# A nanobody interface with the chloroplast ATP synthase delta subunit

The target is the delta subunit of chloroplast ATP synthase from red algae of the class Florideophyceae, possibly represented by a single domain.

Target sequence: MSTNGSLAKASLPYAEALFESSQLIQLVEKTSQDLKFINDTISKSLLLRNFLSNPLIIPDAKKKVLENLFTDQIGSHVFNFLFILVERRRISLLNSIIDTYLILVYQLELTTVVEIYSSLVLTEIQKKALEKKLQVMTNSKAVKLVLYIKPELIGGFVVKIGSKVIDMSISGQLSQIASYLNVARL

The site is mostly helical, with one stretch running from P13 to L27 and another from G75 to R88. The binder is a nanobody of 122 residues, numbered sequentially rather than by an antibody scheme.

Starting binder: QVQLVESGGGSAQPGGSLRLSCAVSGSIDGLYLVGWFRQAPGKQRELVARIAGGGSLTNYADSVKGRFTISRDNGWNTVYLQSNSLKPEDSAVYYCNVVRIDVDTAKRYDYWGQGTQVTVSS

Folding the sequences together gives this model.
Amino acid sequence: MSTNGSLAKASLPYAEALFESSQLIQLVEKTSQDLKFINDTISKSLLLRNFLSNPLIIPDAKKKVLENLFTDQIGSHVFNFLFILVERRRISLLNSIIDTYLILVYQLELTTVVEIYSSLVLTEIQKKALEKKLQVMTNSKAVKLVLYIKPELIGGFVVKIGSKVIDMSISGQLSQIASYLNVARL
Amino acid sequence: QVQLVESGGGSAQPGGSLRLSCAVSGSIDGLYLVGWFRQAPGKQRELVARIAGGGSLTNYADSVKGRFTISRDNGWNTVYLQSNSLKPEDSAVYYCNVVRIDVDTAKRYDYWGQGTQVTVSS
Repeated sequence: MSTNGSLAKASLPYAEALFESSQLIQLVEKTSQDLKFINDTISKSLLLRNFLSNPLIIPDAKKKVLENLFTDQIGSHVFNFLFILVERRRISLLNSIIDTYLILVYQLELTTVVEIYSSLVLTEIQKKALEKKLQVMTNSKAVKLVLYIKPELIGGFVVKIGSKVIDMSISGQLSQIASYLNVARL
Repeated sequence: QVQLVESGGGSAQPGGSLRLSCAVSGSIDGLYLVGWFRQAPGKQRELVARIAGGGSLTNYADSVKGRFTISRDNGWNTVYLQSNSLKPEDSAVYYCNVVRIDVDTAKRYDYWGQGTQVTVSS
């Protein structure tokens, strides 16, 4: 196992934590931009990289340098994350954390979230068939189904596609999905 | 363990205002977000507003943008929801929520208050 593989494994929880927190506040893309800016800034100075990675330098000194470099340049949640890494003595993992975060963003962009409202619980066979059809219809690598039971629906499904800008193009797809699923009473 | 105590609910006239408070106590380690959710009778609980811990970044539901403001008191671990221009549709039980994400494991923990009733007369 390579040293890079070991760094990627150690970095994964930090990247996932930042990724989930950014999703919850709807700042995934802004966080990506901020992380790229940080990576560019740090890559330009071996002295800065050595400073941040030096365990003999106290956290407060590292935090002050980060303040001087990034105040008003990045979002406050990313700035707070940098401070957590300094406090945990993990700032040396920063480049690997950034790389891992950007991979998570790429994977998210390839996954389409679909909300299903149904009067009845779907079987696993029905779920898998729906997933495959939605993957083809949305040209997505993966589809995540979120299922809601609405007993007031009489013999039908309502399909809501995605957190991305699909809304302008999905009205025909929703009718097509309903017709394909043989659901006559939407 | 994180504990949440809501206050500030009550009755209002249409167009009126209420300020909800959430006192957040306990040790919070890692990344966290504080939010307000609401649930009207017969409806699902929905996000109203959320603020990132350690900063001022916020997110609002479309139905409350421009009318509600979420904020925090840095030294006191209190999160506020200033609810202006209230409508009968805003009537619900309002819940404070904390989402904590452990940076070392990426595990998510959710904490909820008991809720406070907001009633806007029609």

All structures and binding effects described here are computed, not measured. Each design carries one substitution and is compared with the parent, the best design up to that point.

## CDR2 beside target S76, H77 and N80

The first design, G53→V, replaces a binder glycine that grazes target N80. The predicted effect is strongly negative, and no reliable binding pose emerges. The loop may tolerate a β-branched side chain poorly here, though the contacts cannot establish this.

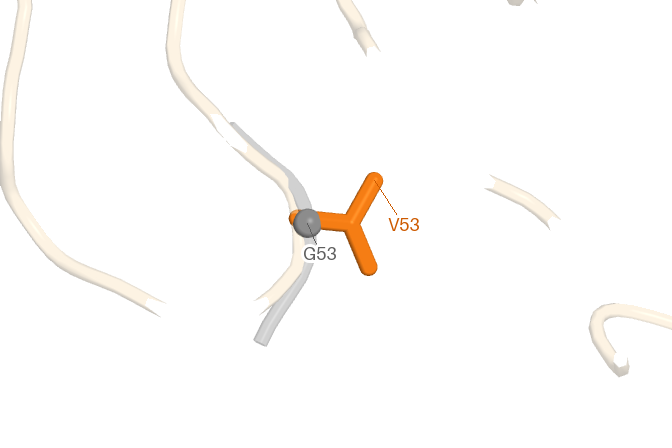
G53→V on the parent's pose, with no target residue near enough to draw; close-ups show old side chains in gray, new ones in orange and target residues in blue. Here and below, any dashes link polar atoms that lie close in one sampled model; only those that persist from model to model count as bonds in the text.

S56→D alters a binder serine in only marginal contact with target S76. Computed binding goes up, and this design becomes the parent. The aspartate is just as loosely engaged with S76, so direct contacts do not explain the gain.

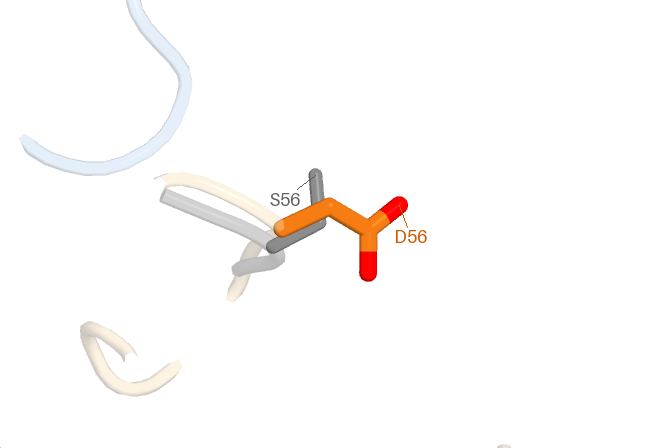
S56→D, with no target residue close enough to be shown.

Binder A52 lies lightly against target I25 and H77, and A52→V enlarges it. Computed binding falls sharply. The valine rests more fully on both residues, but binder R50 loses its packing against target L24, as does binder N59 against Q26. The extra bulk probably displaces its neighbours from the target.

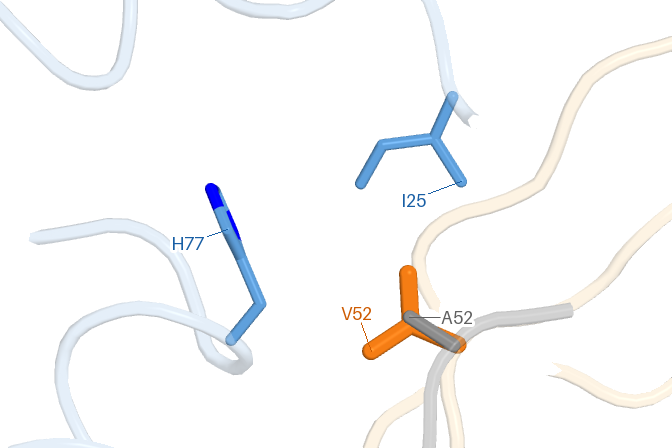
A52→V with target I25 and H77.

## The helical face and the CDR2 glycines

L31→F changes a CDR1 leucine that bridges both stretches of the site, touching target A17, S21, F81 and I84. The predicted effect is large and negative. The ring keeps S21 and I84 but trades A17 and F81 for L18 and H77, while the backbone hydrogen bond between binder V103 and target Y14 disappears. Phenylalanine seems to fit this hydrophobic patch only by shifting the interface.

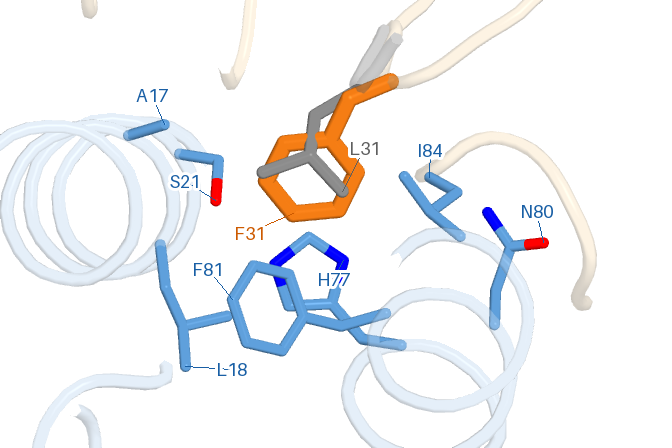
L31→F among target A17, L18, S21, H77, N80, F81 and I84.

Back in CDR2, G55→F puts an aromatic ring on a glycine that skims target S76. Computed binding drops steeply, and the complex can no longer be modelled with confidence. The ring may crowd the target helix, or the loop may need glycine's backbone freedom.

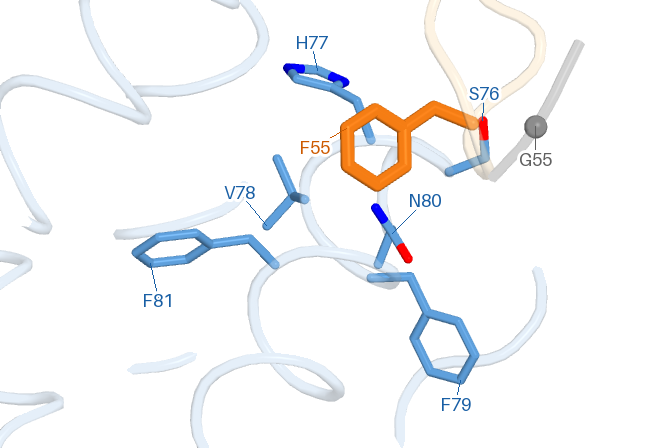
G55→F laid onto the parent's pose, beside target S76 through F81.

In CDR3, I101 covers target A17, E20 and S21, and I101→N makes it polar. The predicted effect is negative. Asparagine stays against A17 and E20 and hydrogen-bonds to E20, but leaves S21. Elsewhere, binder L31 gains target L18 and binder N59 loses I25. The hydrogen bond apparently does not repay the lost nonpolar coverage.

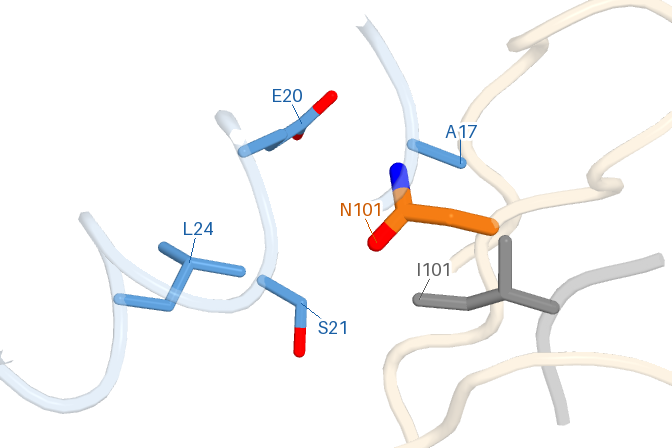
I101→N with target A17, E20, S21 and L24.

G54→D introduces a carboxylate where the binder has only faint contact with target S76 and N80. Computed binding goes down. The aspartate lies against S76 and hydrogen-bonds to it and to the H77 backbone, while binder N59 loses its hydrogen bond to target Q26. Stiffening the loop or partly burying a charge may cost more than the new bonds return.

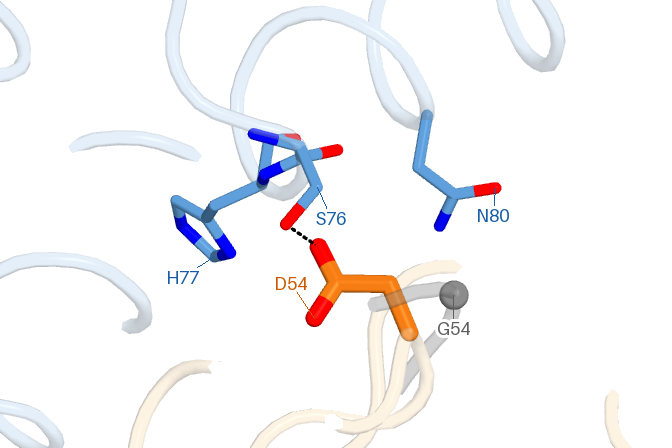
G54→D with target S76, H77 and N80.

L31→A shortens the binder leucine that reaches target A17, S21, F81 and I84. The predicted effect is strongly negative, with no dependable pose. A methyl group presumably leaves the patch unfilled. Together with the phenylalanine result, this suggests a need for leucine's size and shape, beyond hydrophobicity alone.

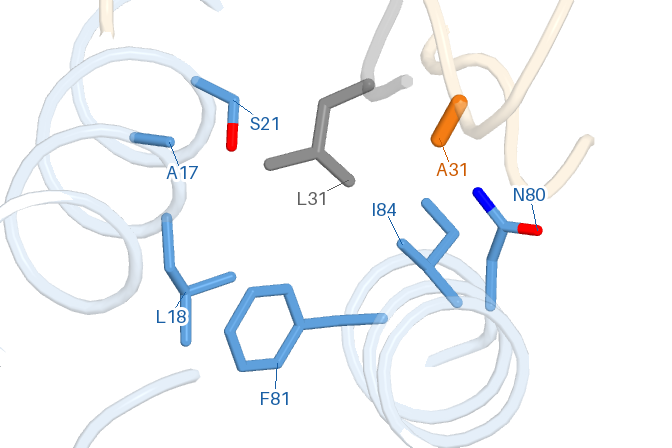
L31→A on the parent's pose, with target A17, L18, S21, N80, F81 and I84.

## CDR1 and the first part of CDR2

Binder D29 forms a salt bridge with target R88, and D29→F removes its charge. The predicted effect is positive, so F29 joins D56 in the parent. The phenylalanine makes no persistent contact with the target, and the hydrogen bond from binder N59 to target Q26 is lost. These contacts do not account for the gain, though they suggest that this salt bridge is dispensable.

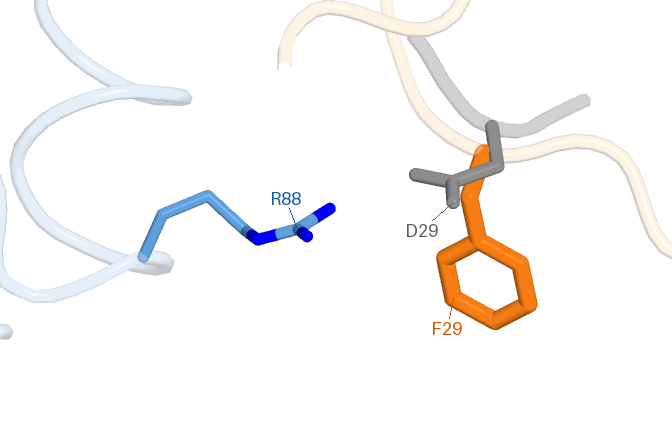
D29→F with target R88.

R50→H shortens a binder side chain that lies along target L24 and I25. Computed binding goes down steeply, and no trustworthy pose is found. Arginine offers a long aliphatic stem and, in the starting model, a hydrogen bond to the L24 backbone. Histidine probably lacks the reach for either role.

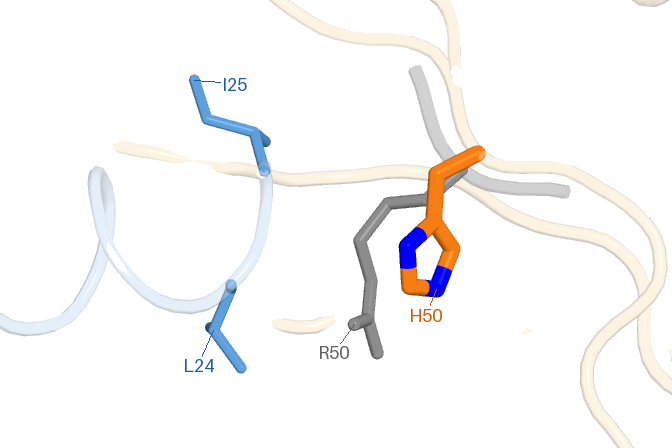
R50→H with target L24 and I25.

G30→V adds a branched side chain next to binder L31, at a glycine that just brushes target I84. A large fall in computed binding follows, leaving the placement of the binder uncertain. Valine may crowd the helix or distort the backbone that positions L31.

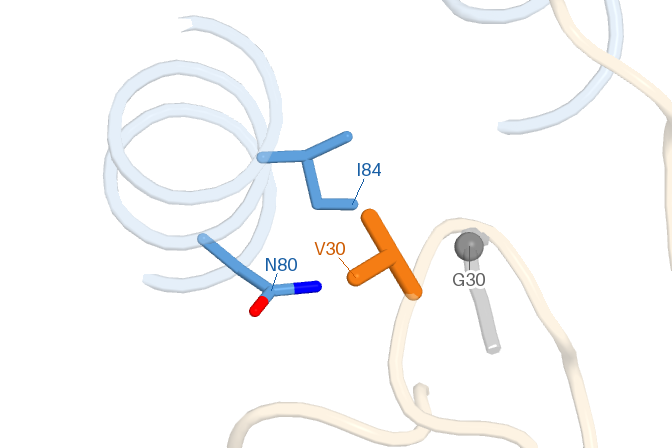
G30→V laid onto the parent's pose, near target N80 and I84.

G53→Y returns to a CDR2 glycine that has no lasting target contact in the current parent. Computed binding is essentially unchanged, and the substitution is not kept. Tyrosine only grazes target N80. Since this larger residue is tolerated, size alone is unlikely to explain the valine result. Branching close to the backbone is more plausible, although the two were tried in different parents.

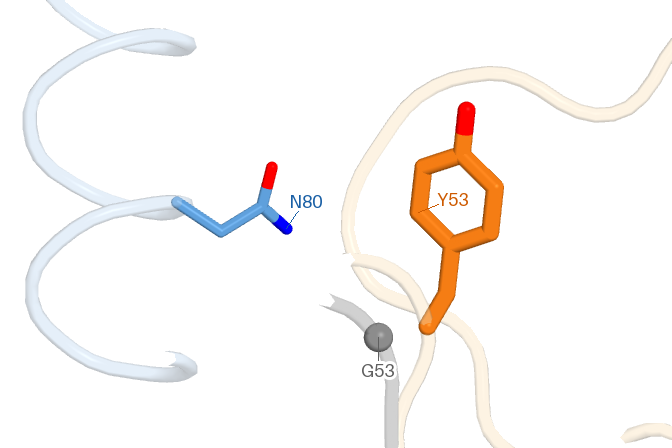
G53→Y with target N80.

## The two ends of the site

L57→E places an acid where a binder leucine rests against target L27 and H77. Computed binding goes up, and the design becomes the parent, now carrying F29, D56 and E57. Glutamate retains L27 and H77, extends to G75 and S76, and hydrogen-bonds to the S76 side chain and the backbones of S76 and H77. The backbones of binder G53 and D56 also gain hydrogen bonds, to target N80 and S76 respectively.

S76 and H77 begin a helix, where exposed backbone amides typically favor a carboxylate. Glutamate probably caps this helix while its methylene groups preserve some of leucine's packing.

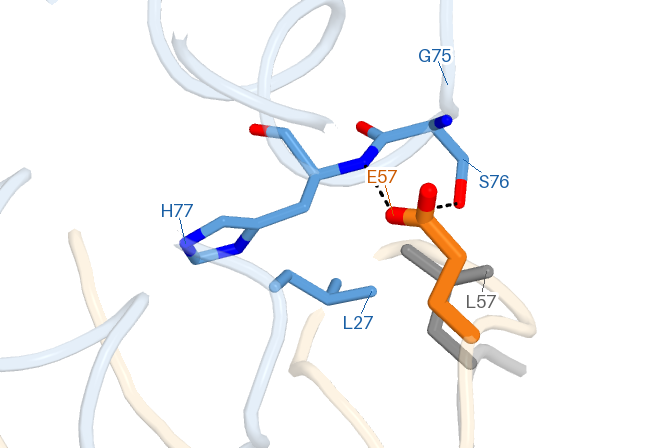
L57→E with target L27, G75, S76 and H77.

At the other end, binder V103 sits against target Y14 and I84 and shares a backbone hydrogen bond with Y14. For V103→W, the predicted effect is negative. Tryptophan keeps both side-chain contacts and reaches R88, but the backbone bond is lost. Binder L31 gains target L18 and F81, whereas L33 leaves S21 and G53 loses its bond to N80. The bulky ring likely shifts the binder at the expense of well-aligned hydrogen bonds.

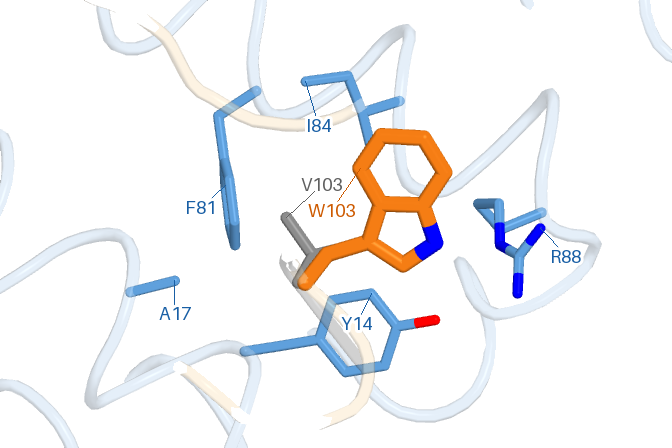
V103→W with target Y14, A17, F81, I84 and R88.

E57→Y exchanges the binder glutamate, hydrogen-bonded to target S76 and H77, for an aromatic residue. The predicted effect is strongly negative. Tyrosine still touches L27, G75 and H77, but the glutamate's hydrogen bonds vanish, along with those from binder G53 and D56. New contacts of binder L31 with target F81 and of V103 with A17 do not compensate. As neither leucine nor tyrosine matches glutamate, the polar network is the likely source of its advantage.

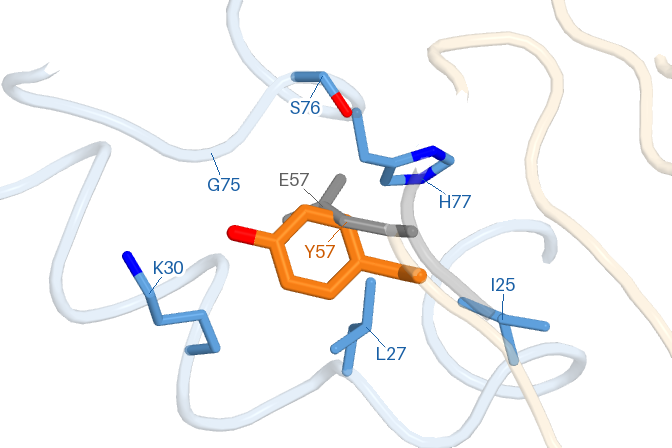
E57→Y with target I25, L27, K30, G75, S76 and H77.

## The interface as a whole

The best design combines D29→F, S56→D and L57→E. Its predicted binding is far better than that of the starting nanobody, and its interface is modelled with confidence.

Final binder: QVQLVESGGGSAQPGGSLRLSCAVSGSIFGLYLVGWFRQAPGKQRELVARIAGGGDETNYADSVKGRFTISRDNGWNTVYLQSNSLKPEDSAVYYCNVVRIDVDTAKRYDYWGQGTQVTVSS

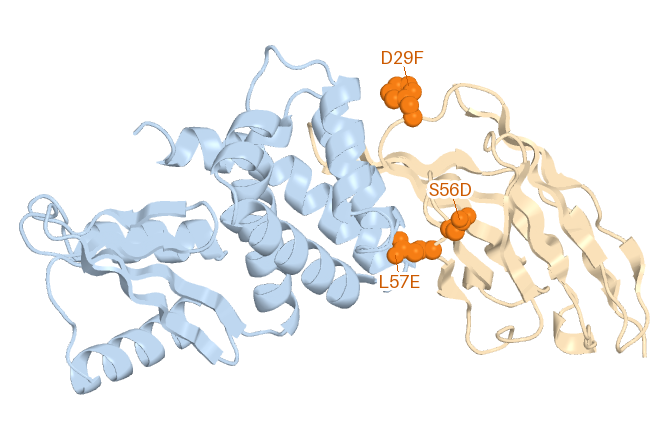
The final complex, with the target in pale blue, the binder in pale orange and the side chains that differ from the start as orange spheres.

The predictions favor medium-sized aliphatic side chains on the helical face: binder L31 against target A17, S21 and I84, I101 along A17, E20 and S21, and V103 with its backbone bonded to Y14. They also favor a long arginine at binder position 50, over target L24 and I25, and a small alanine at 52. Binder L33, N59, D104, A106 and R108 contribute contacts too, including the D104–R88 and R108–E20 salt bridges, but were not varied.

At the helix beginning with target S76, the preferred partner is glutamate at binder position 57. Aspartate at 56 and phenylalanine at 29 are also favored, for reasons the contacts leave open. Glycine remains the safest choice at binder positions 30, 53, 54 and 55, although 53 accepts tyrosine. The predictions argue against aromatic bulk at 31, 55, 57 and 103, valine at 30, 52 and 53, shortening 31 or 50, and adding a hydrogen bond through asparagine at 101 or aspartate at 54. New contacts appear most useful when they leave the surrounding fit intact.